Target, a helix-turn-helix protein from Alphaproteobacteria: MISIEQIRAARGLLGWSQTDLAEAAGRSLPTIKRLERESDDGSAVSEDVRDAVRAALEKAGVEFIPENGGGAGVRMRKRKR

Starting binder, a nanobody (VHH) of 124 residues: EVQLVESGGGVVQPGRSLRLSCAASGFFIGANRMHWVRQAPGKGLEWIGNILLNGFARYNPSLKSLVTISRDDSTNTLYLQMNSLRAEDTAIYYCAKQRQSSGPSGNPEALDYWGKGTLVTVSS

Here is the predicted structure of the unmutated complex.
């Protein structure tokens, strides 16, 4: 499960506002604001929203890096030629 | 460096279809709202449509039945399909990138990078 910090960082990599992320993920702006406000309690709604947000960010070129001895991270995916 | 390169223009007969391409580099096309705009000889710019971050396209109502905008994220390419071309569709066709954080309504000043355009001439 990706963290709120990874989501904020990913949005920053793309130069997206929260409004942009809401559009991309098919969610309301209030829902995105709630997600990013440290209200991550693992609820089913929160989990579903995170999945939609992750999918939108990955489609836009973000790669989420799992923890593997160091902390989890984000980077831009390298595009094929 | 952000670059947009249109291709697929040329001379076509009235009634034919044509697909234009816009190859994007320096950014991910799926992370940006993208637009098609055209300019007929001696005329101002005419907005054709855009594609939003969620992949849905919006169109100039006067052109809606004639055009389709799509995007291929894997090739980082924007497309404009034009059908039943008429002489009045003769124009230079531009793709343009909307500036980040400018919202879903893109006015012309929100379009920060433009391609050089590709000329479509509809003539018998």

The site includes the target's helical residues Leu14, Asp20, Glu23 and Ala24, with Gly15 and Trp16 in the intervening loop. These offer acidic side chains beside a nonpolar surface. A more basic part of the site comprises Lys59, Ala60, Gly61 and the stretch from Met76 to Arg79.

Residues are numbered sequentially along each chain, without an antibody numbering scheme. All structures and outcomes here come from computed predictions of the interface, and none from measurement.

## Design 1

Q: Arg33, in the binder's CDR1, forms salt bridges with target Asp20 and Glu23. What is the predicted effect of tyrosine in place of Arg33?

A: Reduced predicted binding compared with the starting design, which remains the current lead. No reliable pose emerges. A neutral ring probably cannot make up for arginine's pairing with the acidic side chains.

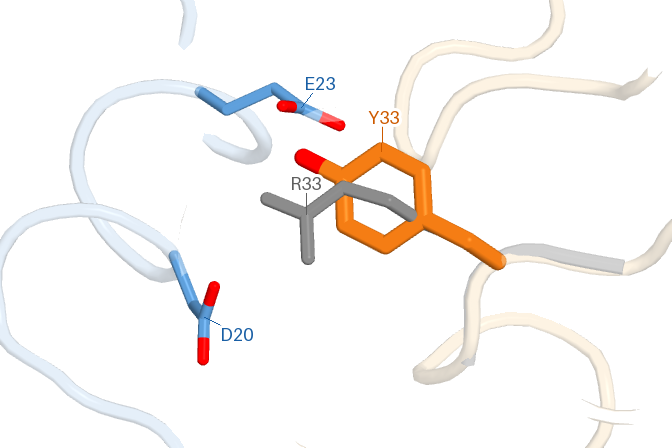
Tyrosine (orange) in place of binder Arg33 (gray), overlaid on the earlier pose, with target Asp20 and Glu23 (blue). Each close-up shows one of several predicted models, with close polar atoms joined by dashes; the description keeps to bonds found in a majority of the models.

## Design 2

Q: Should asparagine in place of Arg33, the binder's partner for target Asp20 and Glu23, bind worse than the current lead?

A: Yes, it is predicted to bind worse, and its placement is uncertain. Asparagine can form hydrogen bonds, but it likely lacks the reach and charge that suit this acidic patch.

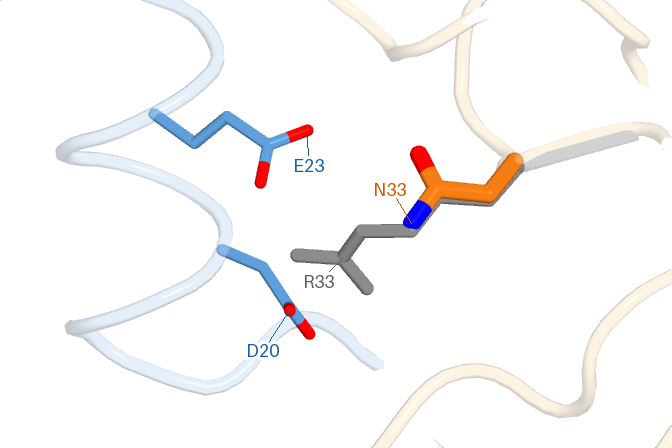
Asparagine in place of Arg33, overlaid on the earlier pose, with target Asp20 and Glu23.

## Design 3

Q: The backbone of binder Phe27 (CDR1) hydrogen-bonds to target Arg79, while Gln98 (CDR3) has no consistent target contact. Would tyrosine in place of Phe27, with glutamate in place of Gln98, give a better binder?

A: Yes, a better predicted binder, and both replacements are carried forward. Tyr27 only grazes Arg79, and Glu98 still has no regular partner. Elsewhere, binder Asp73 gains a salt bridge to target Lys59 and binder Ser101 a hydrogen bond to target Asp20, while binder Ala31 stops resting against target Ala60. The new polar contacts may explain the gain, but neither replacement can be credited alone.

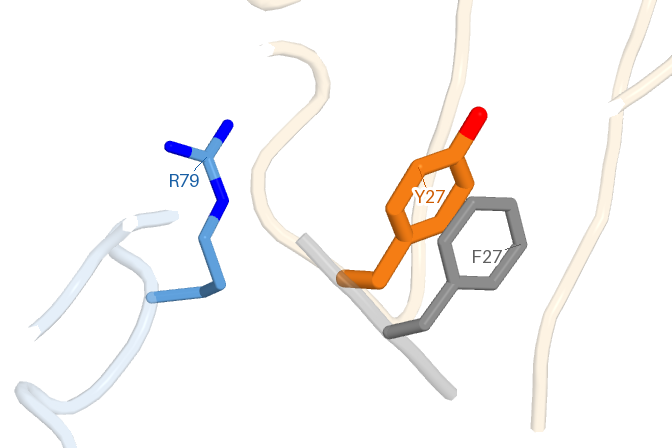
Tyrosine in place of Phe27, with target Arg79.

## Design 4

Q: In the binder's CDR2, Leu52 lies against target Glu23. Leu53 nestles against target Trp16, Asp20, Glu23 and Ala24, and its backbone hydrogen-bonds to Glu23. What follows from serine in place of Leu52 and asparagine in place of Leu53?

A: Greatly reduced predicted binding, with no dependable pose. Exchanging both leucines for polar residues probably removes nonpolar packing against the target helix, though this design cannot separate their effects.

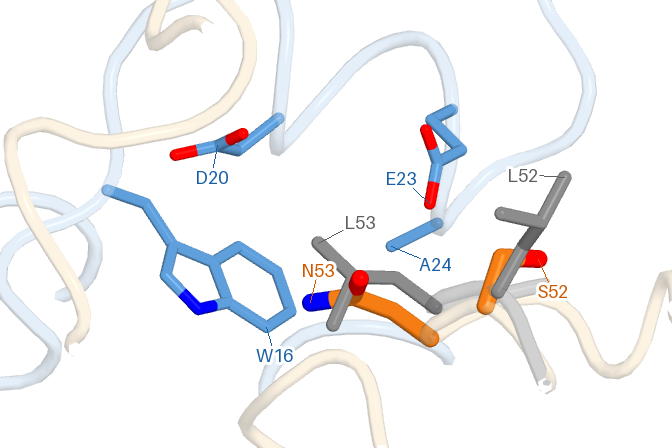
Serine in place of Leu52 and asparagine in place of Leu53, overlaid on the earlier pose, with target Trp16, Asp20, Glu23 and Ala24.

## Design 5

Q: Binder Arg33 pairs with target Asp20 and Glu23, and Gln100 (CDR3) hydrogen-bonds to the backbone of target Leu14. Should lysine in place of Arg33, with valine in place of Gln100, weaken binding?

A: Yes, predicted binding is far worse, and the binder cannot be placed reliably. Lysine keeps the charge but lacks arginine's broad guanidinium group, while valine's side chain cannot hydrogen-bond. Either replacement, or both, could be responsible.

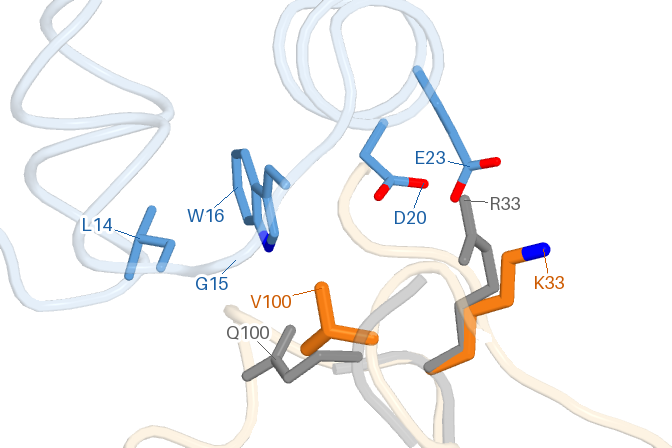
Lysine in place of Arg33 and valine in place of Gln100, overlaid on the earlier pose, with target Leu14, Gly15, Trp16, Asp20 and Glu23.

## Design 6

Q: Binder Asn54 (CDR2) sits against target Glu23 and Ala24. Would leucine in place of Asn54 improve on the current lead?

A: No, it is predicted to be a much worse binder, without a clear pose. Leucine branches much as asparagine does, so the loss suggests that a compact, polar amide matters beside Glu23.

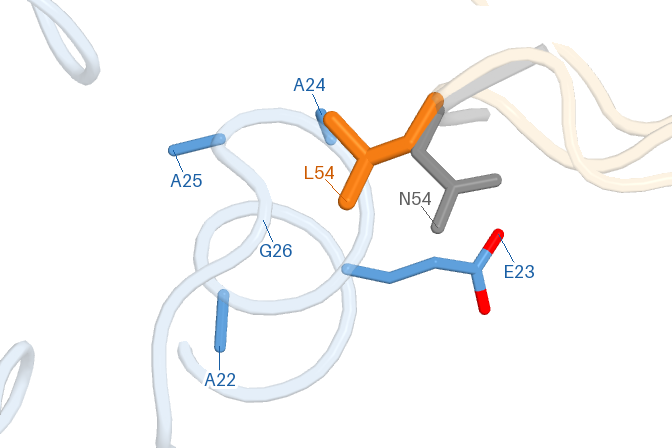
Leucine in place of Asn54, overlaid on the earlier pose, with target Ala22 through Gly26.

## Design 7

Q: Binder Leu53 contacts target Trp16, Asp20, Glu23 and Ala24, and binder Gln100 hydrogen-bonds to the backbone of target Leu14. How does binding respond to methionine in place of Leu53 and tryptophan in place of Gln100?

A: Predicted binding falls sharply, and no trustworthy contacts can be assigned. Flexible methionine may fit less snugly than leucine, or tryptophan may be too bulky. The two effects cannot be told apart.

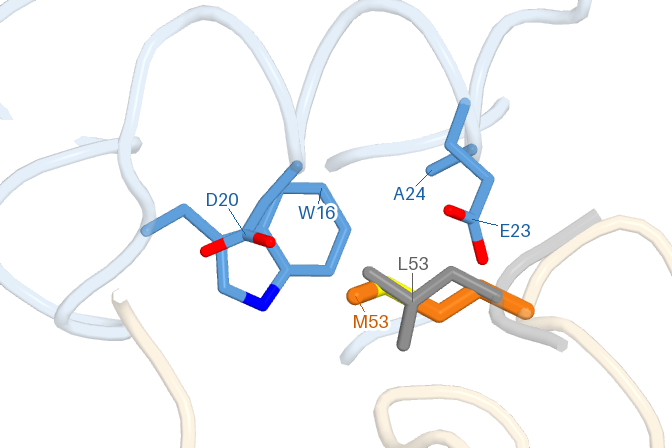
Methionine in place of Leu53, with target Trp16, Asp20, Glu23 and Ala24.

## Design 8

Q: Binder Gln100 hydrogen-bonds to the target backbone at Leu14. Should proline in place of Gln100 bind worse than the current lead?

A: No, it is expected to bind better, and it becomes the current lead. Pro100 gives up the hydrogen bond and rests against target Gly15, while binder Ala31 regains its contact with target Ala60. Proline's compact ring may suit the exposed backbone at a glycine, and its rigidity may steady CDR3.

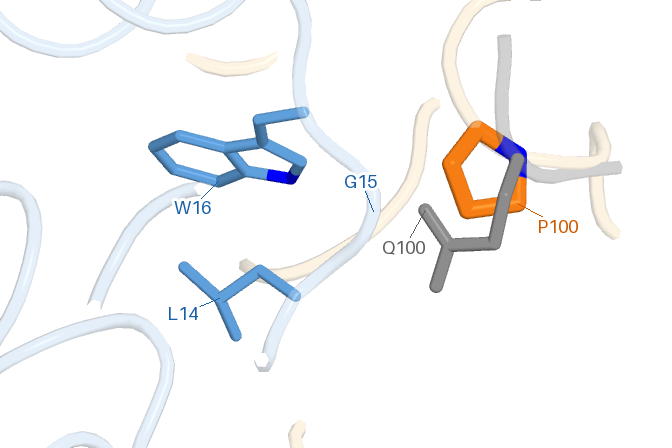
Proline in place of Gln100, with target Leu14, Gly15 and Trp16.

## Design 9

Q: Binder Leu53 spans target Trp16, Asp20, Glu23 and Ala24. Would valine in place of Leu53 give a better binder?

A: No, a far worse one by prediction, with no settled pose. Valine is also nonpolar, but it is shorter and branches closer to the backbone, so it probably cannot fill the same space.

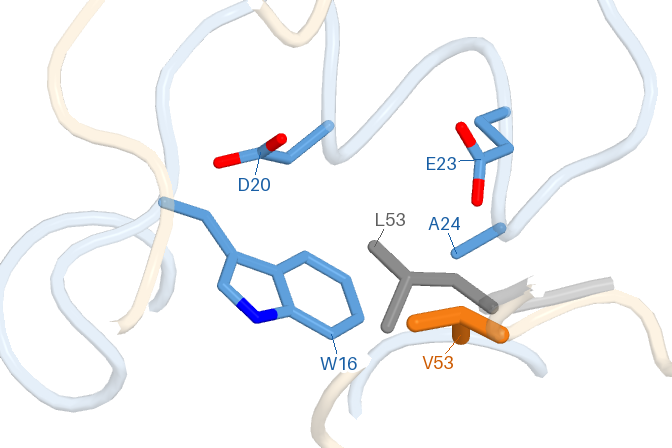
Valine in place of Leu53, overlaid on the earlier pose, with target Trp16, Asp20, Glu23 and Ala24.

## Design 10

Q: Binder Leu53 lies against target Trp16 and the adjoining helix. What is the consequence of asparagine in place of Leu53, this time with binder Leu52 intact?

A: Much weaker predicted binding and an uncertain pose. This replacement from design 4 is therefore damaging by itself. A polar amide seems a poor substitute for leucine's hydrocarbon tip.

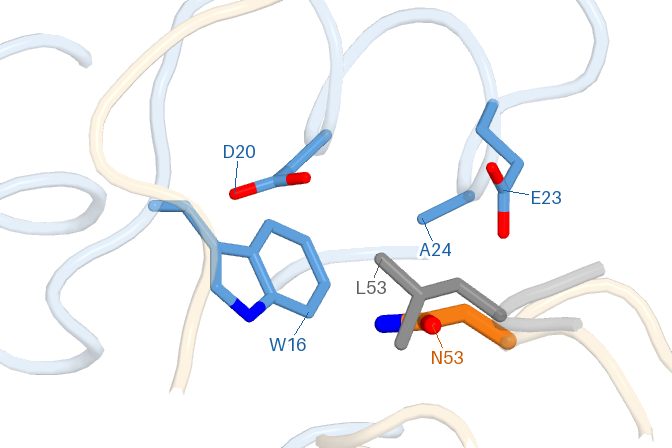
Asparagine in place of Leu53, overlaid on the earlier pose, with target Trp16, Asp20, Glu23 and Ala24.

## Design 11

Q: The target residues touching binder Leu53 include aromatic Trp16 and acidic Asp20 and Glu23. Should histidine in place of Leu53 bind worse than the current lead?

A: Yes, far worse in the prediction, which finds no convincing arrangement. Histidine can partner both rings and acids, but its flat, polar side chain probably fits this spot badly.

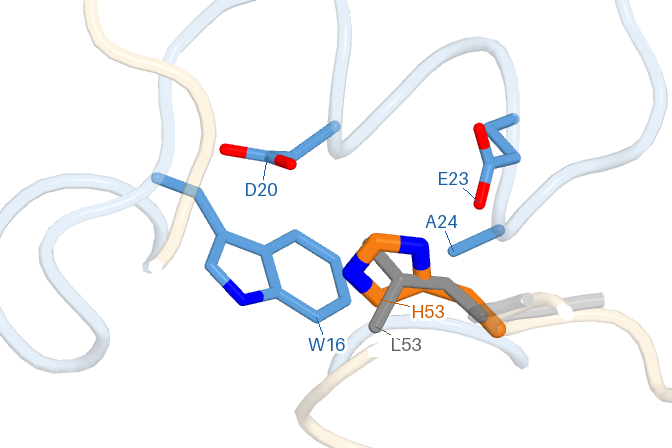
Histidine in place of Leu53, with target Trp16, Asp20, Glu23 and Ala24.

## Design 12

Q: Would aspartate in place of Leu53, where the binder meets target Trp16, Asp20, Glu23 and Ala24, be an improvement?

A: No, modelled binding is much poorer, and the pose is unresolved. Besides losing leucine's nonpolar surface, aspartate would likely be repelled by Asp20 and Glu23.

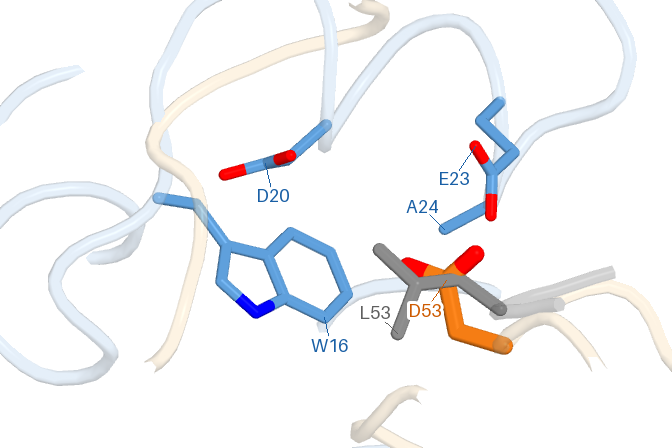
Aspartate in place of Leu53, overlaid on the earlier pose, with target Trp16, Asp20, Glu23 and Ala24.

## Design 13

Q: Binder Tyr27 makes only glancing contact with target Arg79. What does asparagine in place of Tyr27 do to binding?

A: It greatly reduces predicted binding and leaves no reliable pose. So light a contact does not explain the loss. Since both phenylalanine and tyrosine are tolerated here, an aromatic ring may support the shape of CDR1.

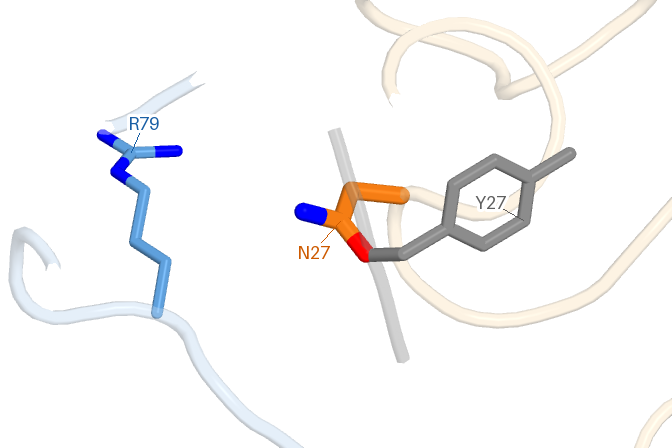
Asparagine in place of Tyr27, with target Arg79.

## Design 14

Q: Binder Gly30 (CDR1) just brushes target Trp16. Should alanine in place of Gly30 bind worse than the current lead?

A: No, it is predicted to bind better, and the replacement is carried forward. Ala30 leans against target Lys59. The added methyl group probably supplies some packing, and alanine may also make the loop less flexible.

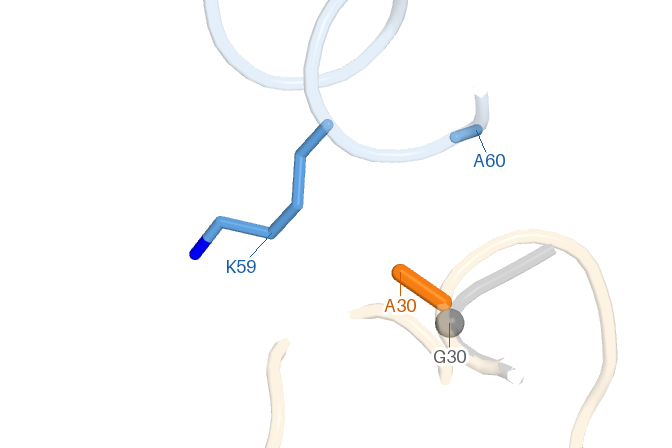
Alanine in place of Gly30, with target Lys59 and Ala60.

## Design 15

Q: In the current lead, binder Asn54 touches target Glu23 and Ala24 and hydrogen-bonds to the Glu23 backbone. Would histidine in place of Asn54 give a better binder?

A: No, a far worse predicted binder. His54 still touches both residues, but the hydrogen bond is gone and the binder shifts on the target. Like leucine, the ring apparently cannot reproduce the fit of the small amide.

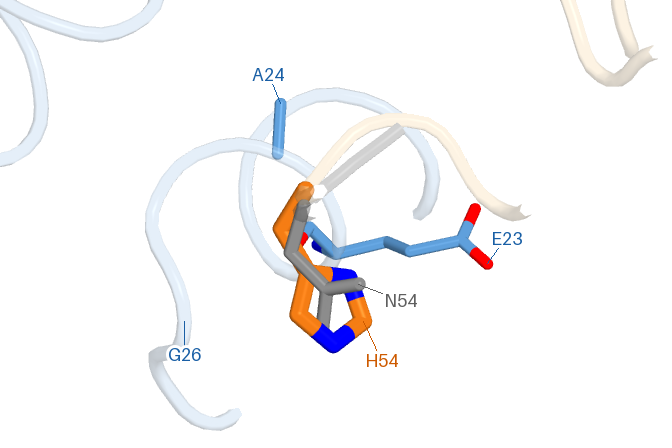
Histidine in place of Asn54, with target Glu23, Ala24 and Gly26.

## Design 16

Q: Binder Leu53 still sits against target Trp16, Asp20, Glu23 and Ala24. What is the effect of isoleucine in place of Leu53?

A: Sharply reduced predicted binding, with no well-defined pose. The two residues are isomers that differ in where they branch, which suggests that this position depends on shape as well as nonpolar character.

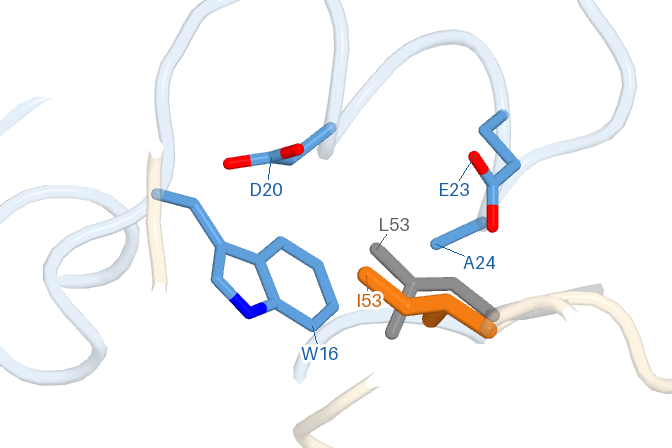
Isoleucine in place of Leu53, with target Trp16, Asp20, Glu23 and Ala24.

## Design 17

Q: Binder Phe28 (CDR1) lies against target Ala60, Gly61, Arg77 and Arg79. Should glutamate in place of Phe28 bind worse than the current lead?

A: Yes, it is expected to bind far worse, and its position on the target is unclear. Although the arginines offer opposite charge, this surface probably needs a broad ring to cover it.

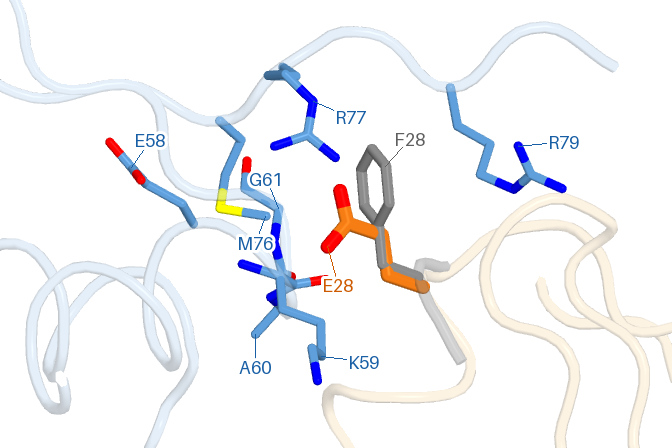
Glutamate in place of Phe28, overlaid on the earlier pose, with target residues including Ala60, Gly61, Arg77 and Arg79.

## The resulting binder

The best overall is design 14: EVQLVESGGGVVQPGRSLRLSCAASGYFIAANRMHWVRQAPGKGLEWIGNILLNGFARYNPSLKSLVTISRDDSTNTLYLQMNSLRAEDTAIYYCAKERPSSGPSGNPEALDYWGKGTLVTVSS

It carries tyrosine in place of Phe27, alanine in place of Gly30, glutamate in place of Gln98 and proline in place of Gln100. Its predicted binding is far better than that of the starting design, though the modelled interface is only moderately confident.

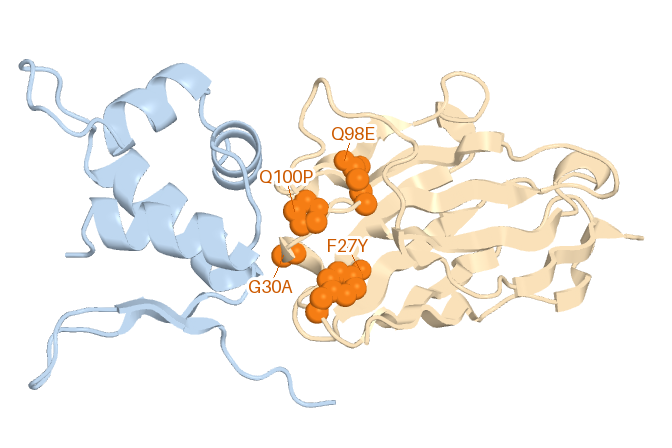
The final complex, with the target pale blue, the binder pale orange and side chains that differ from the start as orange spheres.

## What this target wants

The predictions favor an interface carried by binder Phe28, Arg33, Leu53 and Asn54. Position 28 supplies an aromatic ring for target Ala60, Gly61, Arg77 and Arg79, and position 33 a long, positive side chain for target Asp20 and Glu23. Position 53 appears to need leucine's particular shape against target Trp16 and the neighboring helix, and position 54 a small amide that hydrogen-bonds to the backbone of target Glu23.

Around this core, the predictions favor compact additions to the binder: Ala30 against target Lys59 and Pro100 against target Gly15. They also favor keeping an aromatic residue at binder position 27. They disfavor neutral replacements for Arg33, acidic ones for Phe28 or Leu53, bulkier ones for Asn54, and even close relatives of leucine at position 53.